The target is a phosphoesterase from Bacillota.

Target sequence: MGATYGVVLVSDSHGDEKALQKLLSRIAEMERRPDAIFHMGDFVTDGRYLEEESGIPVVSVRGNCDLWAAEEPEDRLLNINGCRVFLTHGHRYRVKAGYLQLTLAAQEREARVCCFGHTHRADCFVDGGCLFLNPGSLLSPRQGNPGYLLLMVDREGNPSADFYEI

Starting binder sequence: QSFVVSISVPVDDDEEPEVSASLVSVRDDDGPIAELPATAERRGGYVRIRPRLTAAVLRVARPGEPVRPRFTRRATRRPR

Here is the predicted structure of the unmutated complex.
Amino acid sequence: MGATYGVVLVSDSHGDEKALQKLLSRIAEMERRPDAIFHMGDFVTDGRYLEEESGIPVVSVRGNCDLWAAEEPEDRLLNINGCRVFLTHGHRYRVKAGYLQLTLAAQEREARVCCFGHTHRADCFVDGGCLFLNPGSLLSPRQGNPGYLLLMVDREGNPSADFYEI
Amino acid sequence: QSFVVSISVPVDDDEEPEVSASLVSVRDDDGPIAELPATAERRGGYVRIRPRLTAAVLRVARPGEPVRPRFTRRATRRPR
């Protein structure tokens, strides 16, 4: 039985150093240091920047604009305290056109949580016992203000998510 | 199976947000499927709103229907 695991989810930061530094400032102010940062792509190198500056491990997947980051996978399936977490940028599943392909991909993997990006639209929804999470764009969200999600997975594998504006 | 999905919004010290949450269909804009009891908790410069999506609440959606919480917020200034 593990400790509660806390993750900062970000996406679609597109190389904007000012937005990244604002996120780092918010992370430094957190009462509880996150165990990891998940970067859903566009750009993977922004995730490396966050890791270098914060010392917090970063897990990334390639976005549609990350053509040169061949060493990063397009999709990941992680297990956090027994909770299966599917990471994808989402472009492969056409998430700008609807969620059918994404929800089928998550179902196939038996995911409890699916973290995605690409749409630049912060969102959360439930389908088929899976929690779908999109932090939106750290730089230029389609709606609202730039932000991130804090995903917590408790000792029993129960996920919770909280959206924060930066 | 239950989920907690929340939003934390920045608030000024003199704001008093009024919040509600409802369960809605992702595909179908027929209005709220259910009311989600939600509480607001002030934490520093933020207010956190945490509805619980219980199995009982999720059963009111059609099978296989993606659903999300929809948050409604109004903020008024507190009296000085």

All structures and effects below are computed, and none has been confirmed by experiment.

What does R68K do to the binder? R68 forms a salt bridge with target D123 and rests against target F125. The replacement is predicted to improve binding, so this candidate becomes the incumbent. Lysine keeps the positive charge and both interactions, while binder P66 leaves F125. These contacts do not explain the gain.

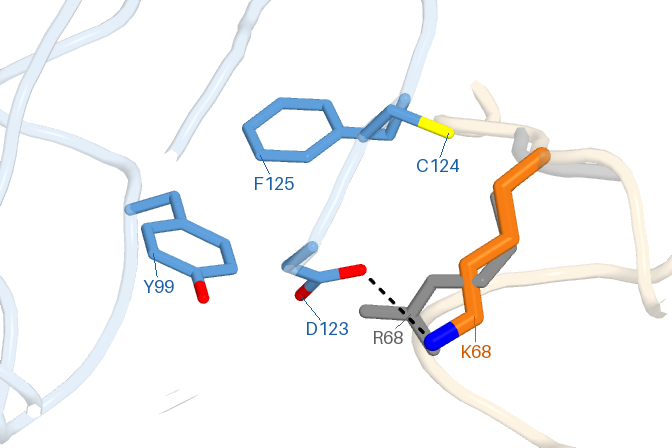
R68K near target D123 and F125, with the old side chain in gray, the new one in orange and target residues in blue. These views use one predicted model apiece and draw its polar contacts as dashes; a bond that most other predictions lack is treated as absent in the text.

How about K68E, which reverses the charge facing target D123 and F125? Predicted binding is severely impaired, and lysine stays. No reliable bound structure emerges, probably because glutamate turns the attraction to D123 into repulsion.

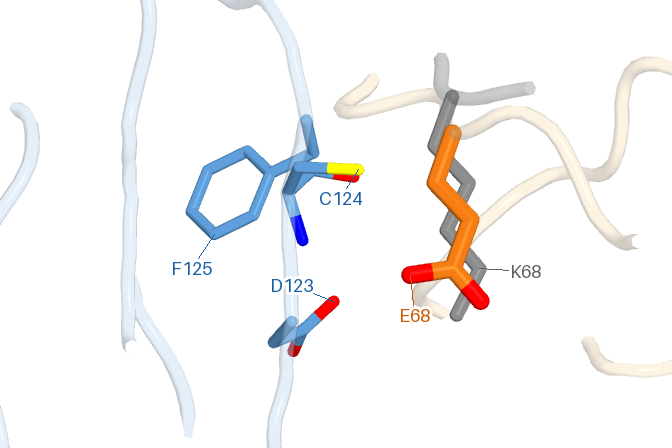
K68E beside target D123, C124 and F125.

What happens with F3Y+V67T? Binder F3 nestles among target V126, G129, C130, L131 and P159, while binder V67 hydrogen-bonds to V126, backbone to backbone. The pair is predicted to impair binding greatly and is dropped. The model cannot place the binder with confidence. Each replacement brings a hydroxyl to a largely nonpolar patch, which may be costly, but either could be responsible.

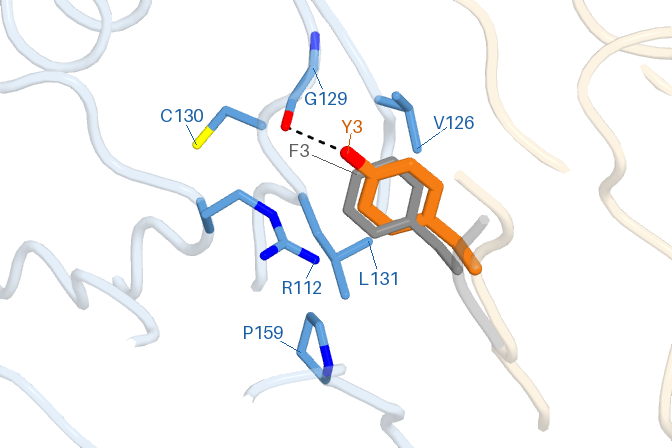
F3Y among target V126, G129, C130, L131 and P159.

And P37E+Y46H? Binder P37 has no consistent target contact, and binder Y46 only grazes target Y164. Modelled binding suffers badly, leaving the incumbent in place. The docking becomes uncertain, which such sparse contacts do not explain; losing proline's rigidity might unsettle the binder's own fold.

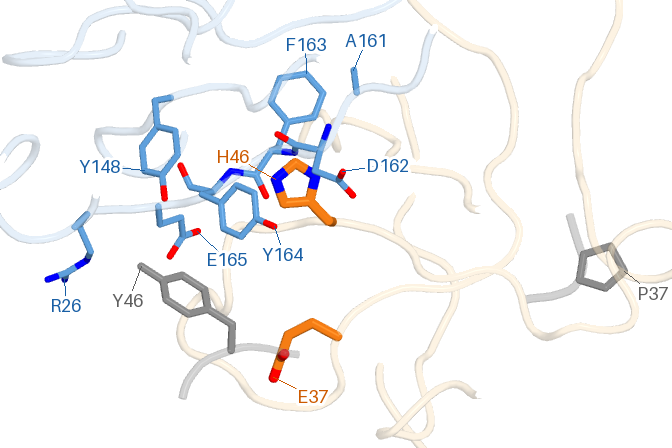
Y46H+P37E overlaid on the incumbent's pose, with target R26, D162 and Y164.

What comes of S2G+K68R? Binder S2 brushes target R112, and binder K68 still meets target D123 and F125. This candidate is predicted to improve binding and takes over. The restored arginine keeps both contacts. G2 hydrogen-bonds through its backbone to R112, which binder Q1 releases, and binder I7 and S8 reach target E165, S8 by a backbone hydrogen bond. Only S2G now separates the incumbent from the start, so it earns the credit for that overall gain. Glycine's flexibility may let the first strand settle along the target.

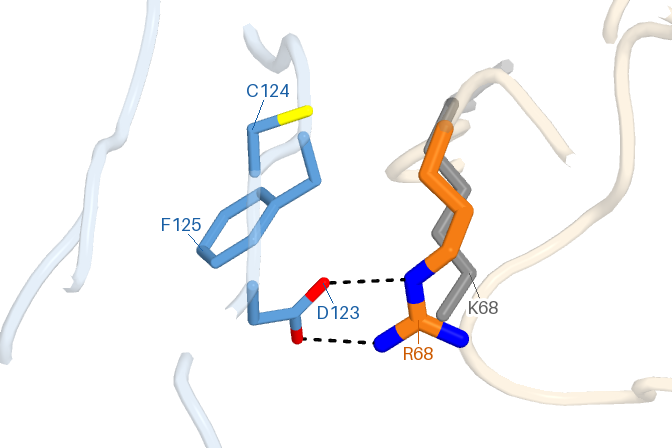
K68R next to target D123, C124 and F125.

How does S8R+Y46R fare? Binder S8 pairs its backbone with target F163 and E165, and both S8 and binder Y46 lie against target Y164. A large impairment of binding is predicted, and the pair is discarded. No dependable complex forms in the model. Two long, positive side chains may crowd this spot, though their effects cannot be separated here.

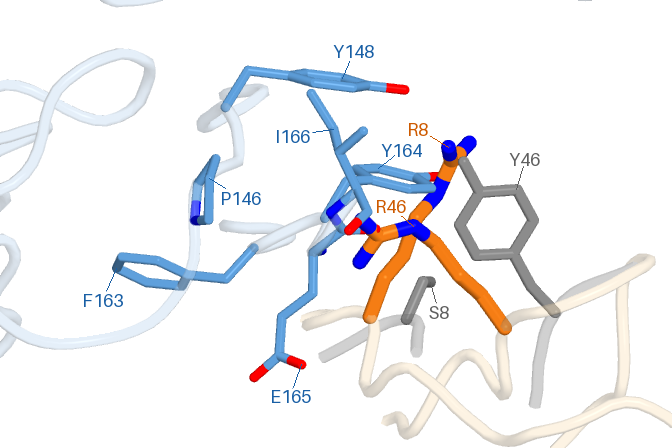
S8R+Y46R overlaid on the incumbent's pose, near target F163, Y164 and E165.

What about V4Y+I7Y? Binder V4 touches target S160 and bonds to the backbone of A161, while binder I7 leans on target F163 and E165. The prediction is for sharply impaired binding, so neither is kept. The binding position is left unresolved. Valine and isoleucine suit strands well, and one or both tyrosines may be too bulky for the pairing.

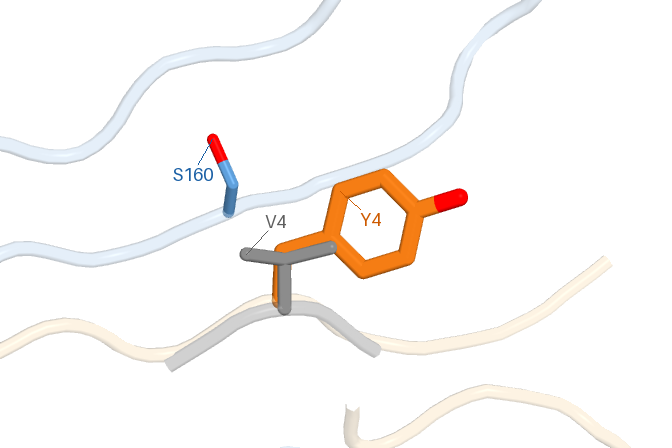
V4Y beside target S160.

Where does S8Q+I33P lead? Binder S8 runs along target F163, Y164 and E165, whereas binder I33 makes no lasting target contact. Together they are predicted to impair binding heavily, and the incumbent stands. There is no trustworthy pose to inspect. Proline lacks a backbone hydrogen-bond donor and could disrupt the binder strand holding position 33, but the longer glutamine may also contribute.

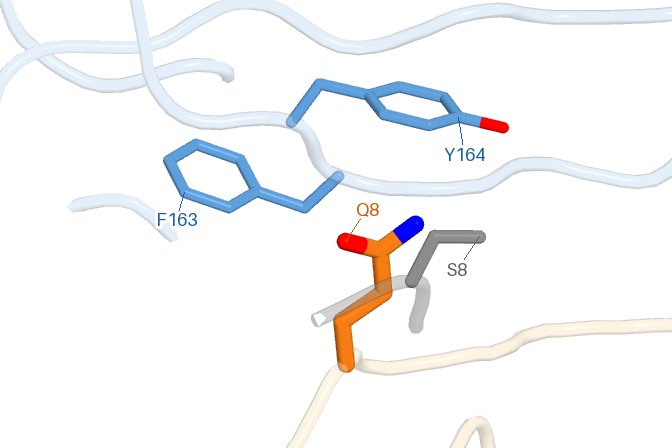
S8Q by target F163 and Y164.

What is the effect of Q1E+I7K? Binder Q1 skims target R112 and G129, and binder I7 sits against target F163 and E165. Computed binding is greatly impaired, and both replacements are set aside. E1 just reaches target N158, and K7 finds no steady partner, despite the acidic E165. Binder S8 and P10 lose their hold on E165, although binder S6 now presses against target D162. Removing isoleucine's nonpolar support may loosen the strand's end, with Q1E's share unknown.

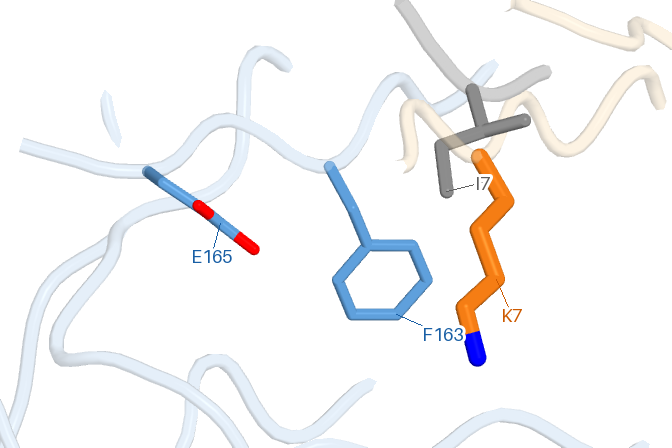
I7K near target F163 and E165.

What does S6V+G64H bring? Binder S6 makes backbone hydrogen bonds with target A161 and F163 and also hydrogen-bonds to D162. Binder G64 lightly touches target D127. The candidate is predicted to impair binding severely and goes no further. Its placement is uncertain. Valine has no hydroxyl to offer D162, and histidine may strain a loop shaped around glycine; either could account for the loss.

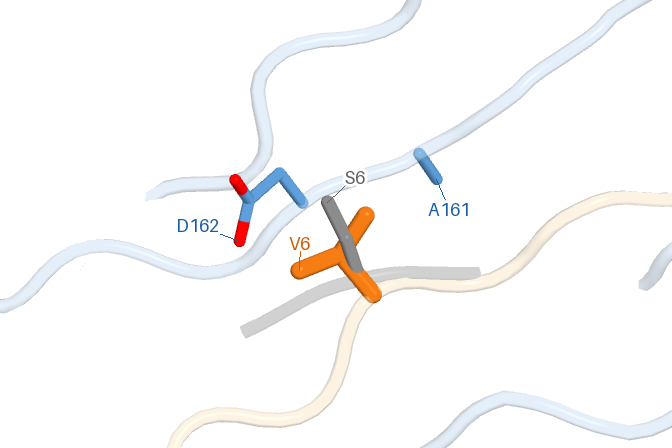
S6V alongside target A161 and D162.

And D12E+E15L, in a binder loop where neither residue regularly meets the target? Predicted binding is again far poorer, so the incumbent remains. The model settles on no convincing complex, and direct contacts offer no explanation.

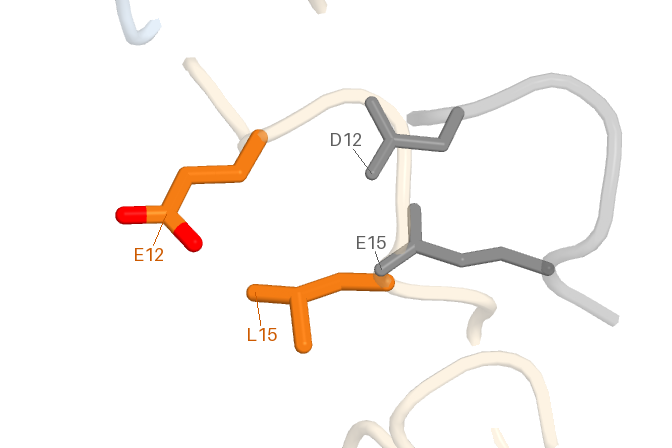
D12E+E15L overlaid on the incumbent's pose, with no target residue close enough to draw.

What does S8R do alone, at the binder serine that pairs with target F163 and E165 and touches Y164? It is predicted to impair binding and is not kept. R8 stays on Y164 but loses its backbone bonds, and binder V5, S6 and I7 also give up contacts with F163 or E165. The long side chain seems to disturb its neighbors. The loss is milder than with S8R+Y46R, suggesting that Y46R added harm there.

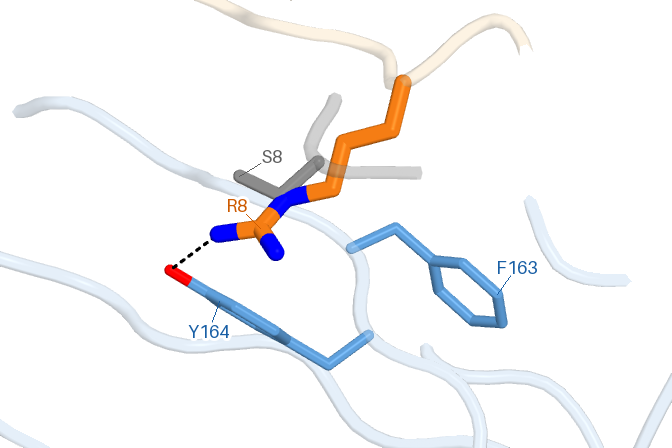
S8R against target F163 and Y164.

How does Q1R+V9F turn out? Binder Q1 is at the fringe of target R112 and G129, and binder V9 scarcely reaches target E165. A large improvement in binding is predicted, making this the incumbent. F9 now lies against E165 as binder I7 leaves it, and binder Y46 gains a hydrogen bond to target R26. R1 sits near the like-charged R112, which looks unhelpful. The broad phenylalanine ring is therefore the more plausible contributor, but neither replacement is tested alone.

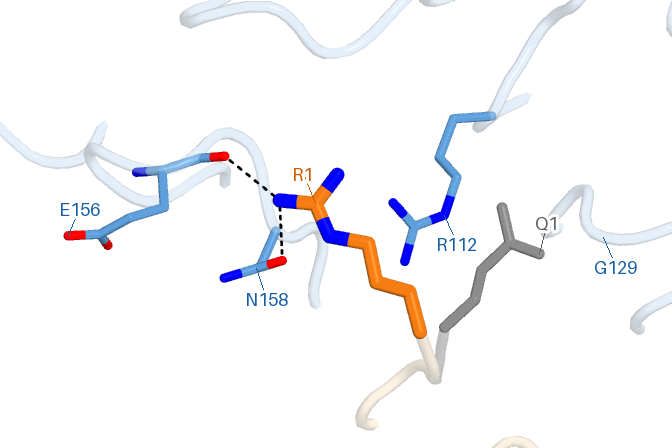
Q1R near target R112, G129, E156 and N158.

What does S8R do in this background? Binder S8 now hydrogen-bonds to target D162, besides its contacts with F163, Y164 and E165. Once more the replacement is predicted to impair binding, and serine stays. R8 keeps the backbone pairing and adds a hydrogen bond to Y164, but loses the one to D162. Binder R48's salt bridge with D162 and binder Y46's bond to target R26 also vanish. Again, a long side chain appears to disrupt the surrounding contacts.

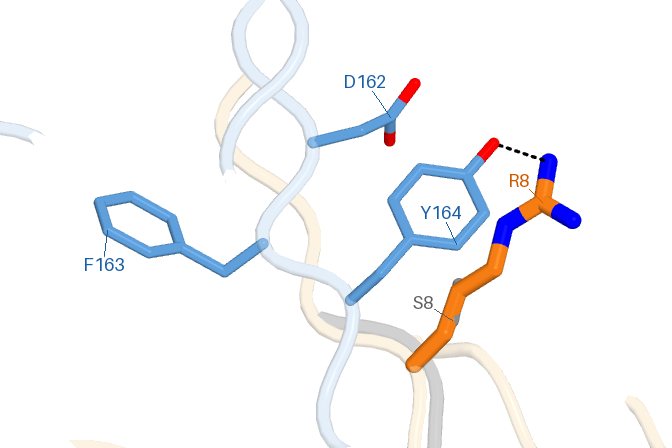
S8R with target D162, F163 and Y164.

What about L58H, where a leucine on the binder's helix rests on target V126? Binding is predicted to be strongly impaired, and leucine is retained. H58 has no stable target contact. Binder G2, V5 and P10 lose touch with target R112, F163 and I166, respectively, though binder I7 gains F163 and E165. The polar histidine is probably a poor partner for valine.

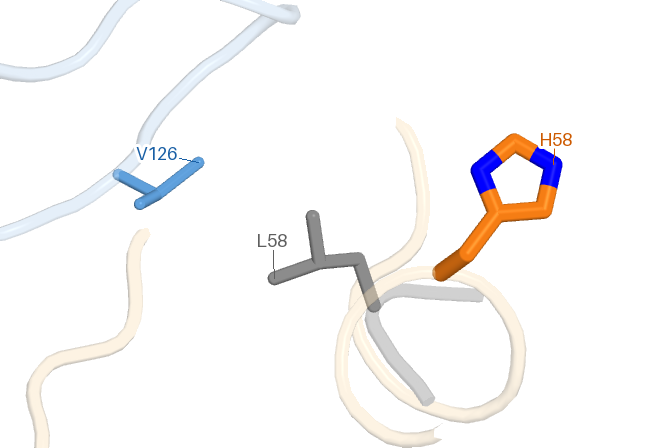
L58H next to target V126.

The best design carries Q1R+S2G+V9F. Its interface is confidently modelled, and it is predicted to bind far better than the start.

Final binder sequence: RGFVVSISFPVDDDEEPEVSASLVSVRDDDGPIAELPATAERRGGYVRIRPRLTAAVLRVARPGEPVRPRFTRRATRRPR

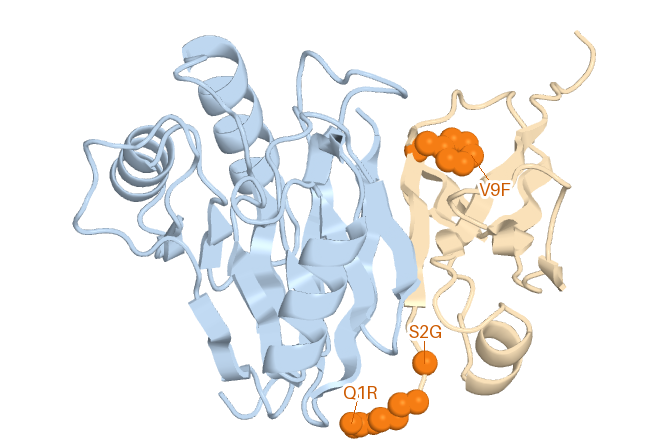
The final complex, with the target in pale blue, the binder in pale orange and side chains that differ from the start as orange spheres.

The predictions favor a binder that pairs backbones with two target strands: binder V4, S6 and S8 along target A161, F163 and E165, and binder V67 against target V126. They favor small, polar serines at binder positions 6 and 8 near target D162, and nonpolar F3 and L58 on the patch around target V126. Binder position 68 needs a positive charge for target D123, from lysine or arginine, while binder R48 and R73 offer the same to target D162 and E165. Flexible glycine suits binder position 2, and phenylalanine looks useful at 9, though that evidence is shared with Q1R.

The clearest things to avoid in the binder, by these predictions, are glutamate at 68, arginine at 8 and histidine at 58. Paired replacements also caution against tyrosine at 3, 4 or 7, lysine at 7, and assuming that residues away from the target are free to change.